Scientist: How does a helical minibinder grip a face made largely of β-strands, where greasy side chains lie among charged ones and backbone groups still need hydrogen-bond partners? That is the problem posed by M131R from Leporipoxvirus.

The target sequence is MNNRACPRYYEFNKVKYKAVCMLRGNDVKGVIHFEQLQNDIVVVFGVILGLTEGFHGINVHEFGDACSNELGGHYNPEKRSHGAPSDVHRHVGDLGNIHASKYGVSYVHIIDGKITLTGDRSIIGRSLAIHERDDDLGRGPNVESSIHGNSGNVVAWGIIGVA

The starting binder is MTKYEKFAENFRKELKSLGIDVDPDDEEFKEFLEALMAVMSLMGDEDADEEEFLDKLQELSRKLKDVFIGAINRRIRKNFKGYKYAELLFDQ

Modelled complex:
């Protein structure tokens, strides 16, 4: 029996907070779970269906206002430029790209140290959005790259709720 | 090649690119793939019950952690252990 078959948990930390997001769009549906560990790391995982093959930007946006359908920009409480998740200078909401197979399925598995489910900068009640194109991670040739990464329109989104 | 075999091969290829080498006879892997194919079938069916589809999608998404847990643990060990973990343990 392999090691994976025995343990079904994070080796060094217990889950302290949980959140979930039901993603909805015309052709795209998904469910994304957030689990914040005691060391503050957030694991983001789930399945998204109906995406075009390739990379798609994934971001937390400031607002989860279903009444106005206004998501706002990327969640950016530190007022920094758009970047990759690994960059020192990034939006808090900058989660990079996910990949969709030729069957339109993305198996999301992100580990992030900047988003949080608690405190003044919590992403709870904000929105998670999947974009039509890849995020250029702030490396593009135009000013829009430093704002939203040229990832295009939102193809699915949802409110991030307590789980 | 059957539809199941095509999906299984594609998924194992995706996992392998992430450093996850899954035994194709692993029961959890097989269960995940069967659930995935069922959810995709419901998504394409105009007559499918939307509540059933969403319930199954939520369950499938939750199961993904079990498939990826080994890779998640390796990435946490590599990128996030040390100071942050130690300070959590000894911080009051």
């Amino acid at each position: 029996m392999n090691n994976r078959a025995c343990p079904r948990y994070y080796e060094f930390n217990k889950v302290k907070y949980k959140a979930v997001c039901m993603l909805r769009g015309n052709d795209v549906k998904g469910v994304i779970h957030f689990e914040q560990l005691q060391n503050d790391i957030v694991v983001v995982f789930g399945v998204i269906l109906g995406l075009t093959e390739g990379f798609h930007g994934i971001n937390v946006h400031e607002f989860g206002d279903a009444c106005s359908n206004e998501l706002g920009g990327h969640y950016n409480p530190e007022k920094r430029s758009h970047g990759a998740p690994s960059d020192v200078h990034r939006h808090v909401g900058d989660l990079g790209n996910i990949h969709a197979s030729k069957y339109g399925v993305s198996y999301v598995h992100i580990i992030d140290g900047k988003i949080t489910l608690t405190g003044d900068r919590s992403i709870i009640g904000r929105s998670l959005a999947i974009h039509e194109r890849d995020d250029d991670l702030g490396r593009g040739p135009n000013v829009e790259s430093s704002i939203h990464g040229n990832s295009g329109n939102v193809v699915a989104w949802g409110i991030i709720g307590v789980a | 090649m059957t539809k199941y075999e095509k999906f299984a091969e594609n998924f194992r290829k995706e996992l392998k690119s992430l450093g996850i080498d899954v035994d194709p006879d692993d029961e959890e892997f097989k269960e995940f793939l069967e659930a995935l194919m069922a959810v995709m079938s419901l998504m394409g069916d105009e007559d499918a019950d939307e509540e059933e589809f969403l319930d199954k999608l939520q369950e499938l998404s939750r199961k993904l952690k079990d498939v990826f847990i080994g890779a998640i643990n390796r990435r946490i060990r590599k990128n996030f252990k040390g100071y942050k973990y130690a300070e959590l343990l000894f911080d009051q």

Colleague: Every structure and binding effect we discuss is computed, and none is measured.

Scientist: What does F11Y/L88M do to the starting binder in the first round?

Colleague: The pair is predicted to be harmful. In helix 1, Tyr11 keeps the contact Phe11 makes with target Tyr107 and adds target Tyr103. In the binder's tail, Met88 gives up Leu88's contact with target Asn39, and Tyr85 leaves target Phe12. Either substitution could be responsible.

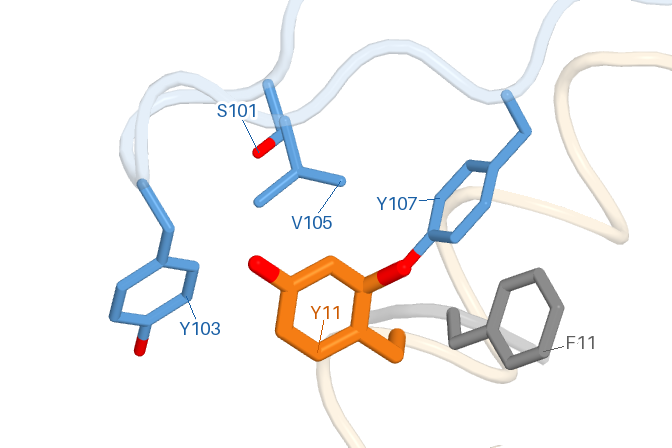
F11Y is shown near target Tyr103 and Tyr107, with the old side chain gray, the new one orange and target residues blue. Each close-up shows one of several predicted models, with close polar atoms joined by dashes; only those that persist from model to model count as bonds in the text.

Scientist: And R75L, in helix 3?

Colleague: It is expected to hurt badly. Binder Arg75 hydrogen-bonds to both the side chain and backbone of target His109 and rests against target Ile111. Leucine's side chain cannot form those bonds, which may explain why the variant cannot be placed reliably on the target.

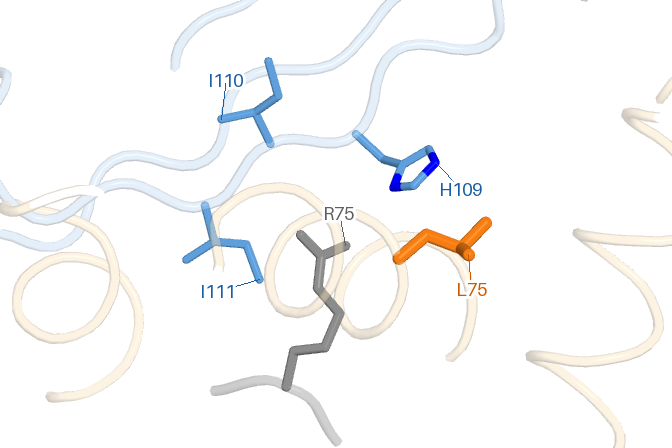
R75L is overlaid on the earlier design's pose, beside target His109 and Ile111.

Scientist: How does E14Y fare in helix 1?

Colleague: It comes out far behind in the prediction. Binder Glu14 only grazes target His99 and Ser101, whereas Tyr14 hydrogen-bonds to His99 and lies against Ser101 and Tyr107. But the binder moves, and its Ile69 and Ile72 lose contacts with target Tyr9, Tyr10 and Val43. The ring's local gains seem to cost packing elsewhere.

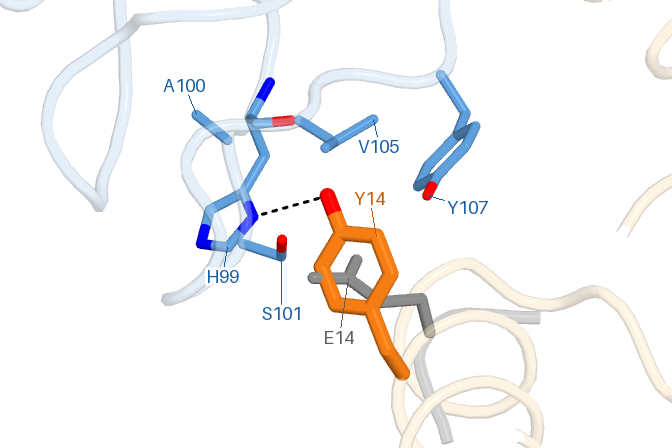
E14Y is shown with target His99, Ser101 and Tyr107.

Scientist: What about S61H, in the middle of helix 3?

Colleague: Predicted affinity decreases sharply. Binder Ser61 sits against target Val31 and Gly46 and hydrogen-bonds to the backbone of Val31 and Val47. With histidine, no dependable arrangement emerges. A ring is probably too bulky where a small hydroxyl fits so close to the strands.

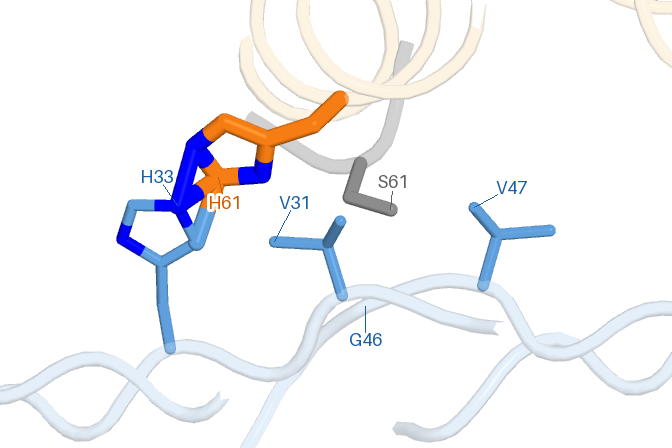
S61H is shown among target Val31, His33, Gly46 and Val47.

Scientist: The next round tries R75V. What happens?

Colleague: This is expected to be a much weaker binder, and its placement is uncertain. Valine, like leucine, lacks arginine's reach and hydrogen-bond donors. Together the two variants suggest that, in this design, a greasy side chain cannot replace the polar link to target His109.

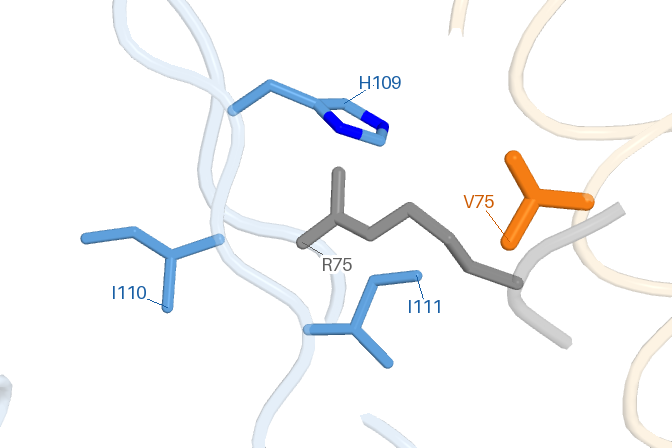
R75V is shown near target His109 and Ile111.

Scientist: What follows from L57F, also in helix 3?

Colleague: It is predicted to be very harmful. Phe57 touches the same target residues as Leu57: Lys29, Gly30, Val31, Val47 and Leu49. However, the binder repositions, and despite some new contacts, its Ser61 loses the bond to the backbone of target Val31. The larger ring may disturb its neighbours' fit.

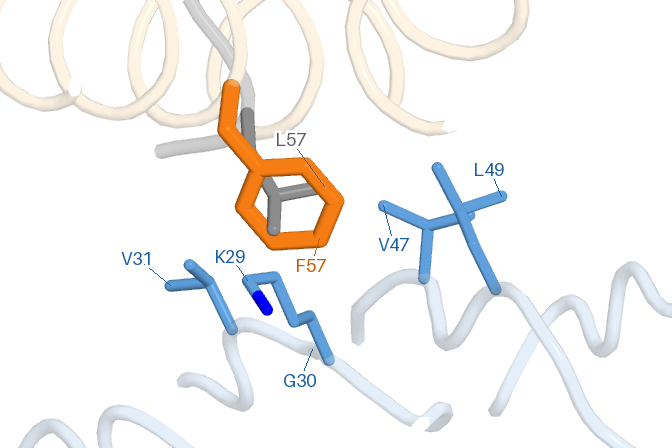
L57F is shown with target Lys29, Gly30, Val31, Val47 and Leu49.

Scientist: And F11I/E28Y, spanning helices 1 and 2?

Colleague: That combination comes out behind in the prediction. Ile11 still meets target Tyr107, while Tyr28 finds no lasting partner where Glu28 brushed target Arg8. As the binder resettles, its Leu15 and Leu18 reach Tyr107, but its Phe68 leaves that ring and Phe53 leaves target Leu49. The two substitutions' effects cannot be separated.

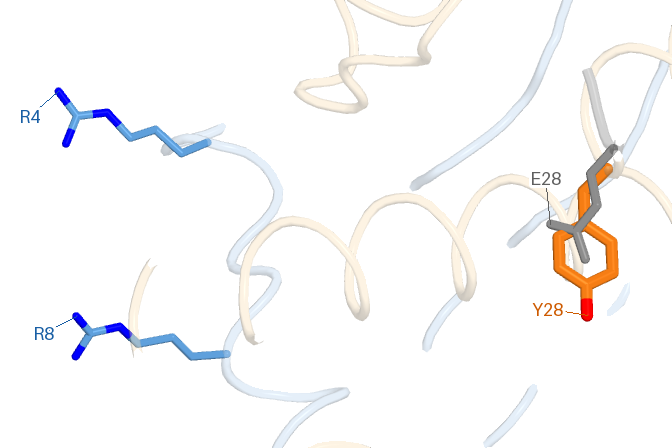
E28Y is shown with target Arg4 and Arg8.

Scientist: How about L36I, in helix 2?

Colleague: It is predicted to be harmless, though no improvement. Both side chains lean on target Tyr107, and their similar size and greasiness plausibly make them interchangeable. A few contacts come and go elsewhere, and the starting design remains the running best.

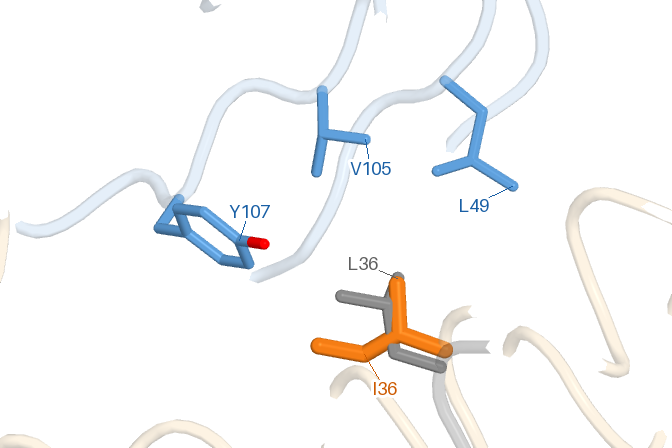
L36I is shown beside target Leu49, Val105 and Tyr107.

Scientist: What does K65N do in helix 3?

Colleague: Predicted affinity decreases steeply. Binder Lys65 lies along target Tyr10 and Phe45 and forms a salt bridge with Glu35. Asn65 keeps Phe45 and hydrogen-bonds to target His109, but the binder shifts and the salt bridge is gone. A short neutral amide appears a poor replacement for that long, charged side chain.

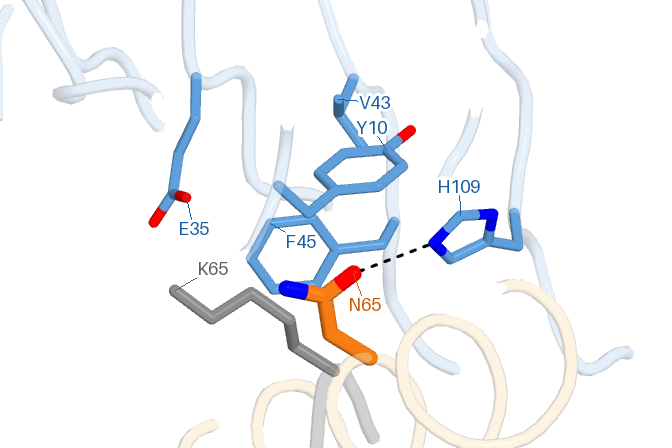
K65N is shown with target Tyr10, Glu35, Phe45 and His109.

Scientist: And F68H/I76L, further along that helix?

Colleague: Together they are expected to hurt. Binder Phe68 touches target Tyr107 and His109, whereas His68 meets Phe45 instead. Position 76 trades target Ile111 for Asn13. In the altered placement, binder Phe32 and Leu36 also lose Tyr107. Poorer hydrophobic packing is a plausible cause, but neither substitution is tested alone.

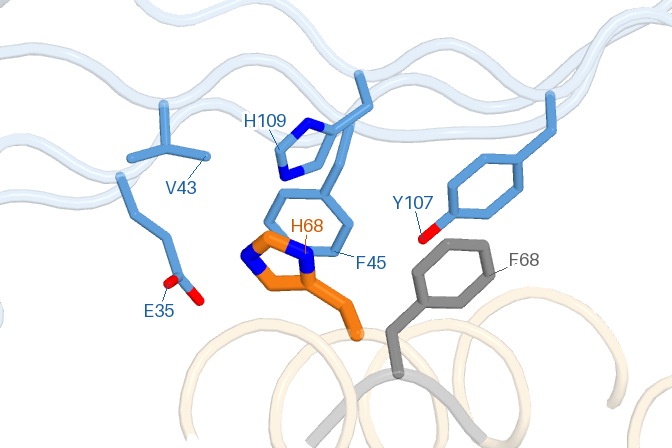
F68H is shown near target Phe45, Tyr107 and His109, with the old binder overlaid on the new pose.

Scientist: Where does R62H/F80Y land?

Colleague: Far behind in the prediction. His62 preserves Arg62's contact with target His33, but in the loop after helix 3, Tyr80 loses Phe80's hold on target Ile41 and Ile111. The binder moves, and its Ser61 no longer bonds to the backbone of target Val47. The added hydroxyl may suit those isoleucines poorly, though His62 could also contribute.

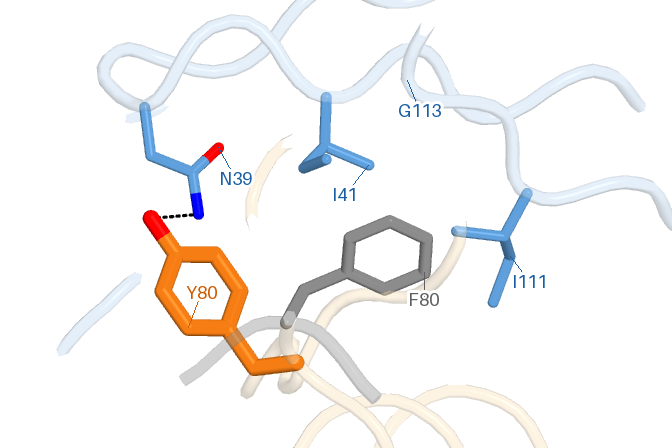
F80Y is shown with target Ile41 and Ile111.

Scientist: What about S17K, in helix 1?

Colleague: It is predicted to be helpful, and becomes the running best. Binder Ser17 has no regular partner, while Lys17 hydrogen-bonds to target His99, presumably thanks to its length. The binder adjusts, so that its Asn10 bonds to target Ser101 and its Leu15 meets Tyr107, although its Phe68 leaves Tyr107 and a few other contacts lapse.

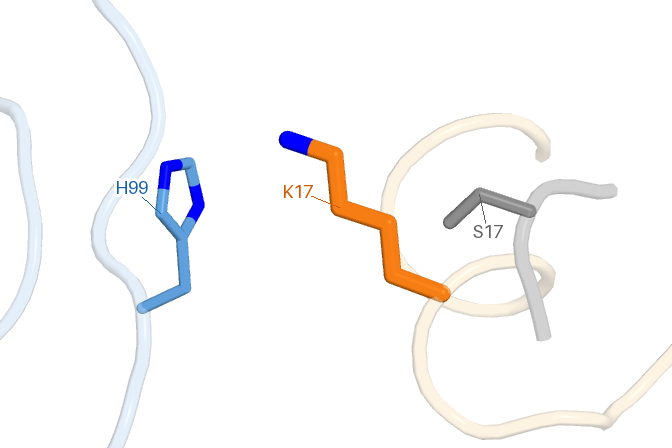
S17K is shown with target His99.

Scientist: With Lys17 carried forward, how does L57E/F68T do?

Colleague: It is expected to be a far weaker binder, and the prediction cannot settle on a placement. Glu57 would bring a charge against target Val31 and Leu49, where leucine fits, and Thr68 removes the ring touching target His109. Both could be costly, and this round does not distinguish them.

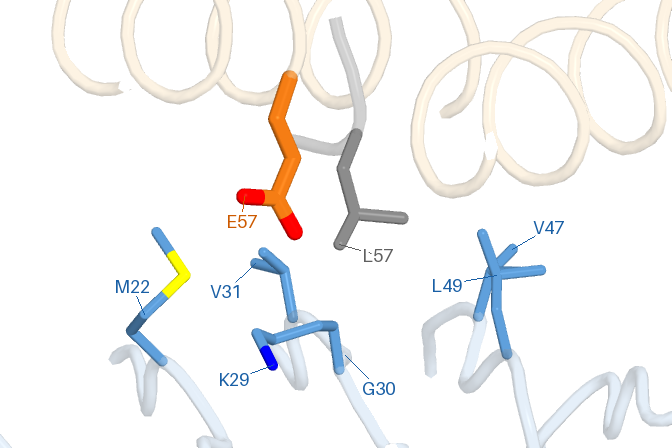
L57E is overlaid on the earlier design's pose, near target Lys29, Val31, Val47 and Leu49.

Scientist: And K65H?

Colleague: That is expected to hurt severely. His65 retains the contact with target Phe45 but not Lys65's salt bridge to Glu35, and binder Ile20 loses target His109. Histidine is shorter and mostly neutral. Since asparagine also keeps Phe45 and forfeits the bridge, the charge pair looks like the important feature.

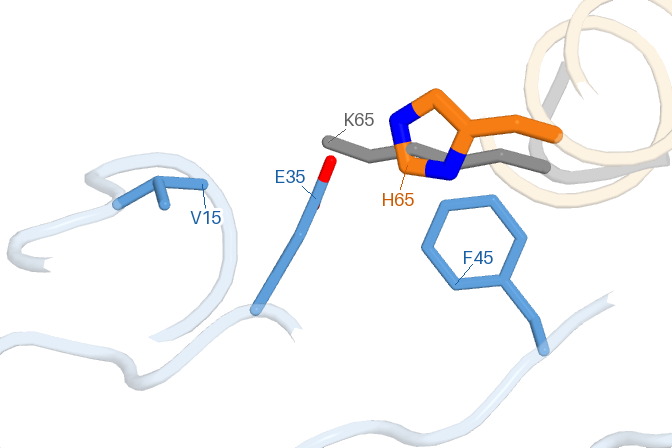
K65H is shown beside target Glu35 and Phe45.

Scientist: What comes of M43Y/E87L?

Colleague: Predicted affinity increases, so both substitutions join the running best. In helix 2, Tyr43 keeps Met43's contact with target Leu49 and adds a hydrogen bond to the backbone of target Asp27, as the binder repositions. Neither Glu87 nor Leu87, in the tail, engages the target consistently. Tyrosine's ring and hydroxyl offer an attractive explanation, but its share is not isolated.

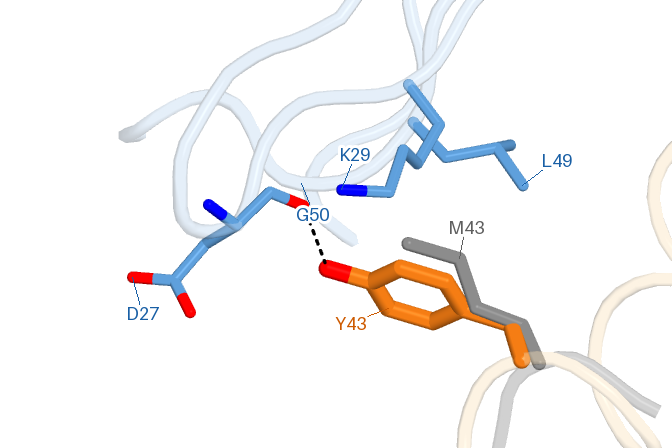
M43Y is shown with target Asp27, Lys29 and Leu49.

Scientist: On that background, what does F68Y/D91F do?

Colleague: The design comes out about level in the prediction and is not kept. Binder Phe68 now touches target Phe45 and His109. Tyr68 keeps His109 and exchanges Phe45 for a hydrogen bond to the backbone of target Val108. Phe91 reaches target Phe12, where Asp91 had no stable contact. These additions bring no evident net benefit.

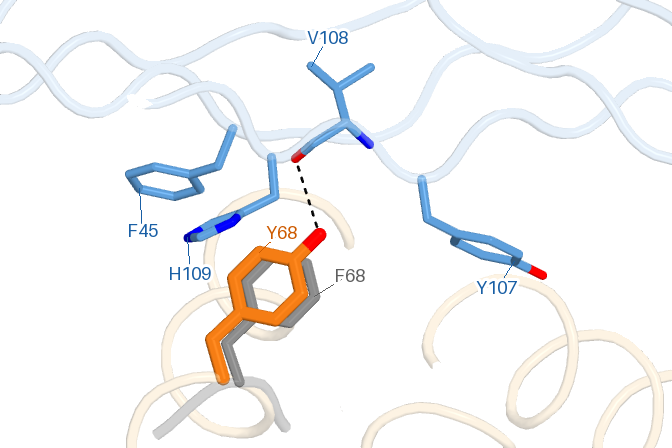
F68Y is shown with target Phe45, Val108 and His109.

Scientist: And I20V/A86L, both in binder loops?

Colleague: The pair is predicted to be harmless, with no gain, so the running best stands. The shorter Val20 loses Ile20's contact with target His109, and binder Phe68 leaves target Phe45. Position 86 stays unengaged with either side chain. The lost contacts seem dispensable here.

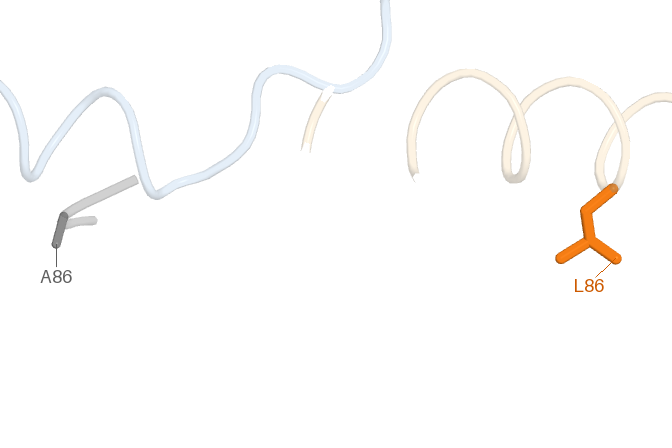
A86L is shown with the old binder overlaid on the new pose and no target residue near enough to draw.

Scientist: Which design is best overall?

Colleague: The one carrying S17K/M43Y/E87L. It is expected to be a stronger binder than the start, and its interface is modelled with confidence.

Its sequence is MTKYEKFAENFRKELKKLGIDVDPDDEEFKEFLEALMAVMSLYGDEDADEEEFLDKLQELSRKLKDVFIGAINRRIRKNFKGYKYALLLFDQ

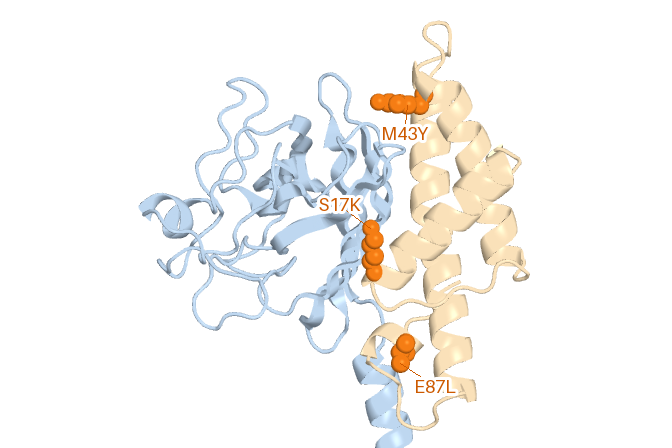
The final complex is shown with the target pale blue, the binder pale orange and side chains that differ from the start as orange spheres.

Scientist: So what does this target want from a binder?

Colleague: The predictions favor three features on helix 3: a leucine-sized hydrophobe at 57 against target Val31, Val47 and Leu49, a small hydroxyl at 61 for the strand backbone, and a long positive side chain at 65 for target Glu35. Around them, binder Phe11, Leu15, Phe32 and Leu64 cover target Tyr107, and phenylalanine or tyrosine at 68 meets His109.

At the edges, they favor Lys17 reaching target His99 and, more tentatively, Tyr43 reaching the backbone of target Asp27. Arg75 matters in the starting design and is worth keeping, although the final model shows no steady contacts beyond binder Phe68.

They argue against bulky rings at binder positions 14, 57 and 61, aliphatic replacements at 75, and losing the charge at 65. A new contact is best judged by whether the rest of the interface stays well seated.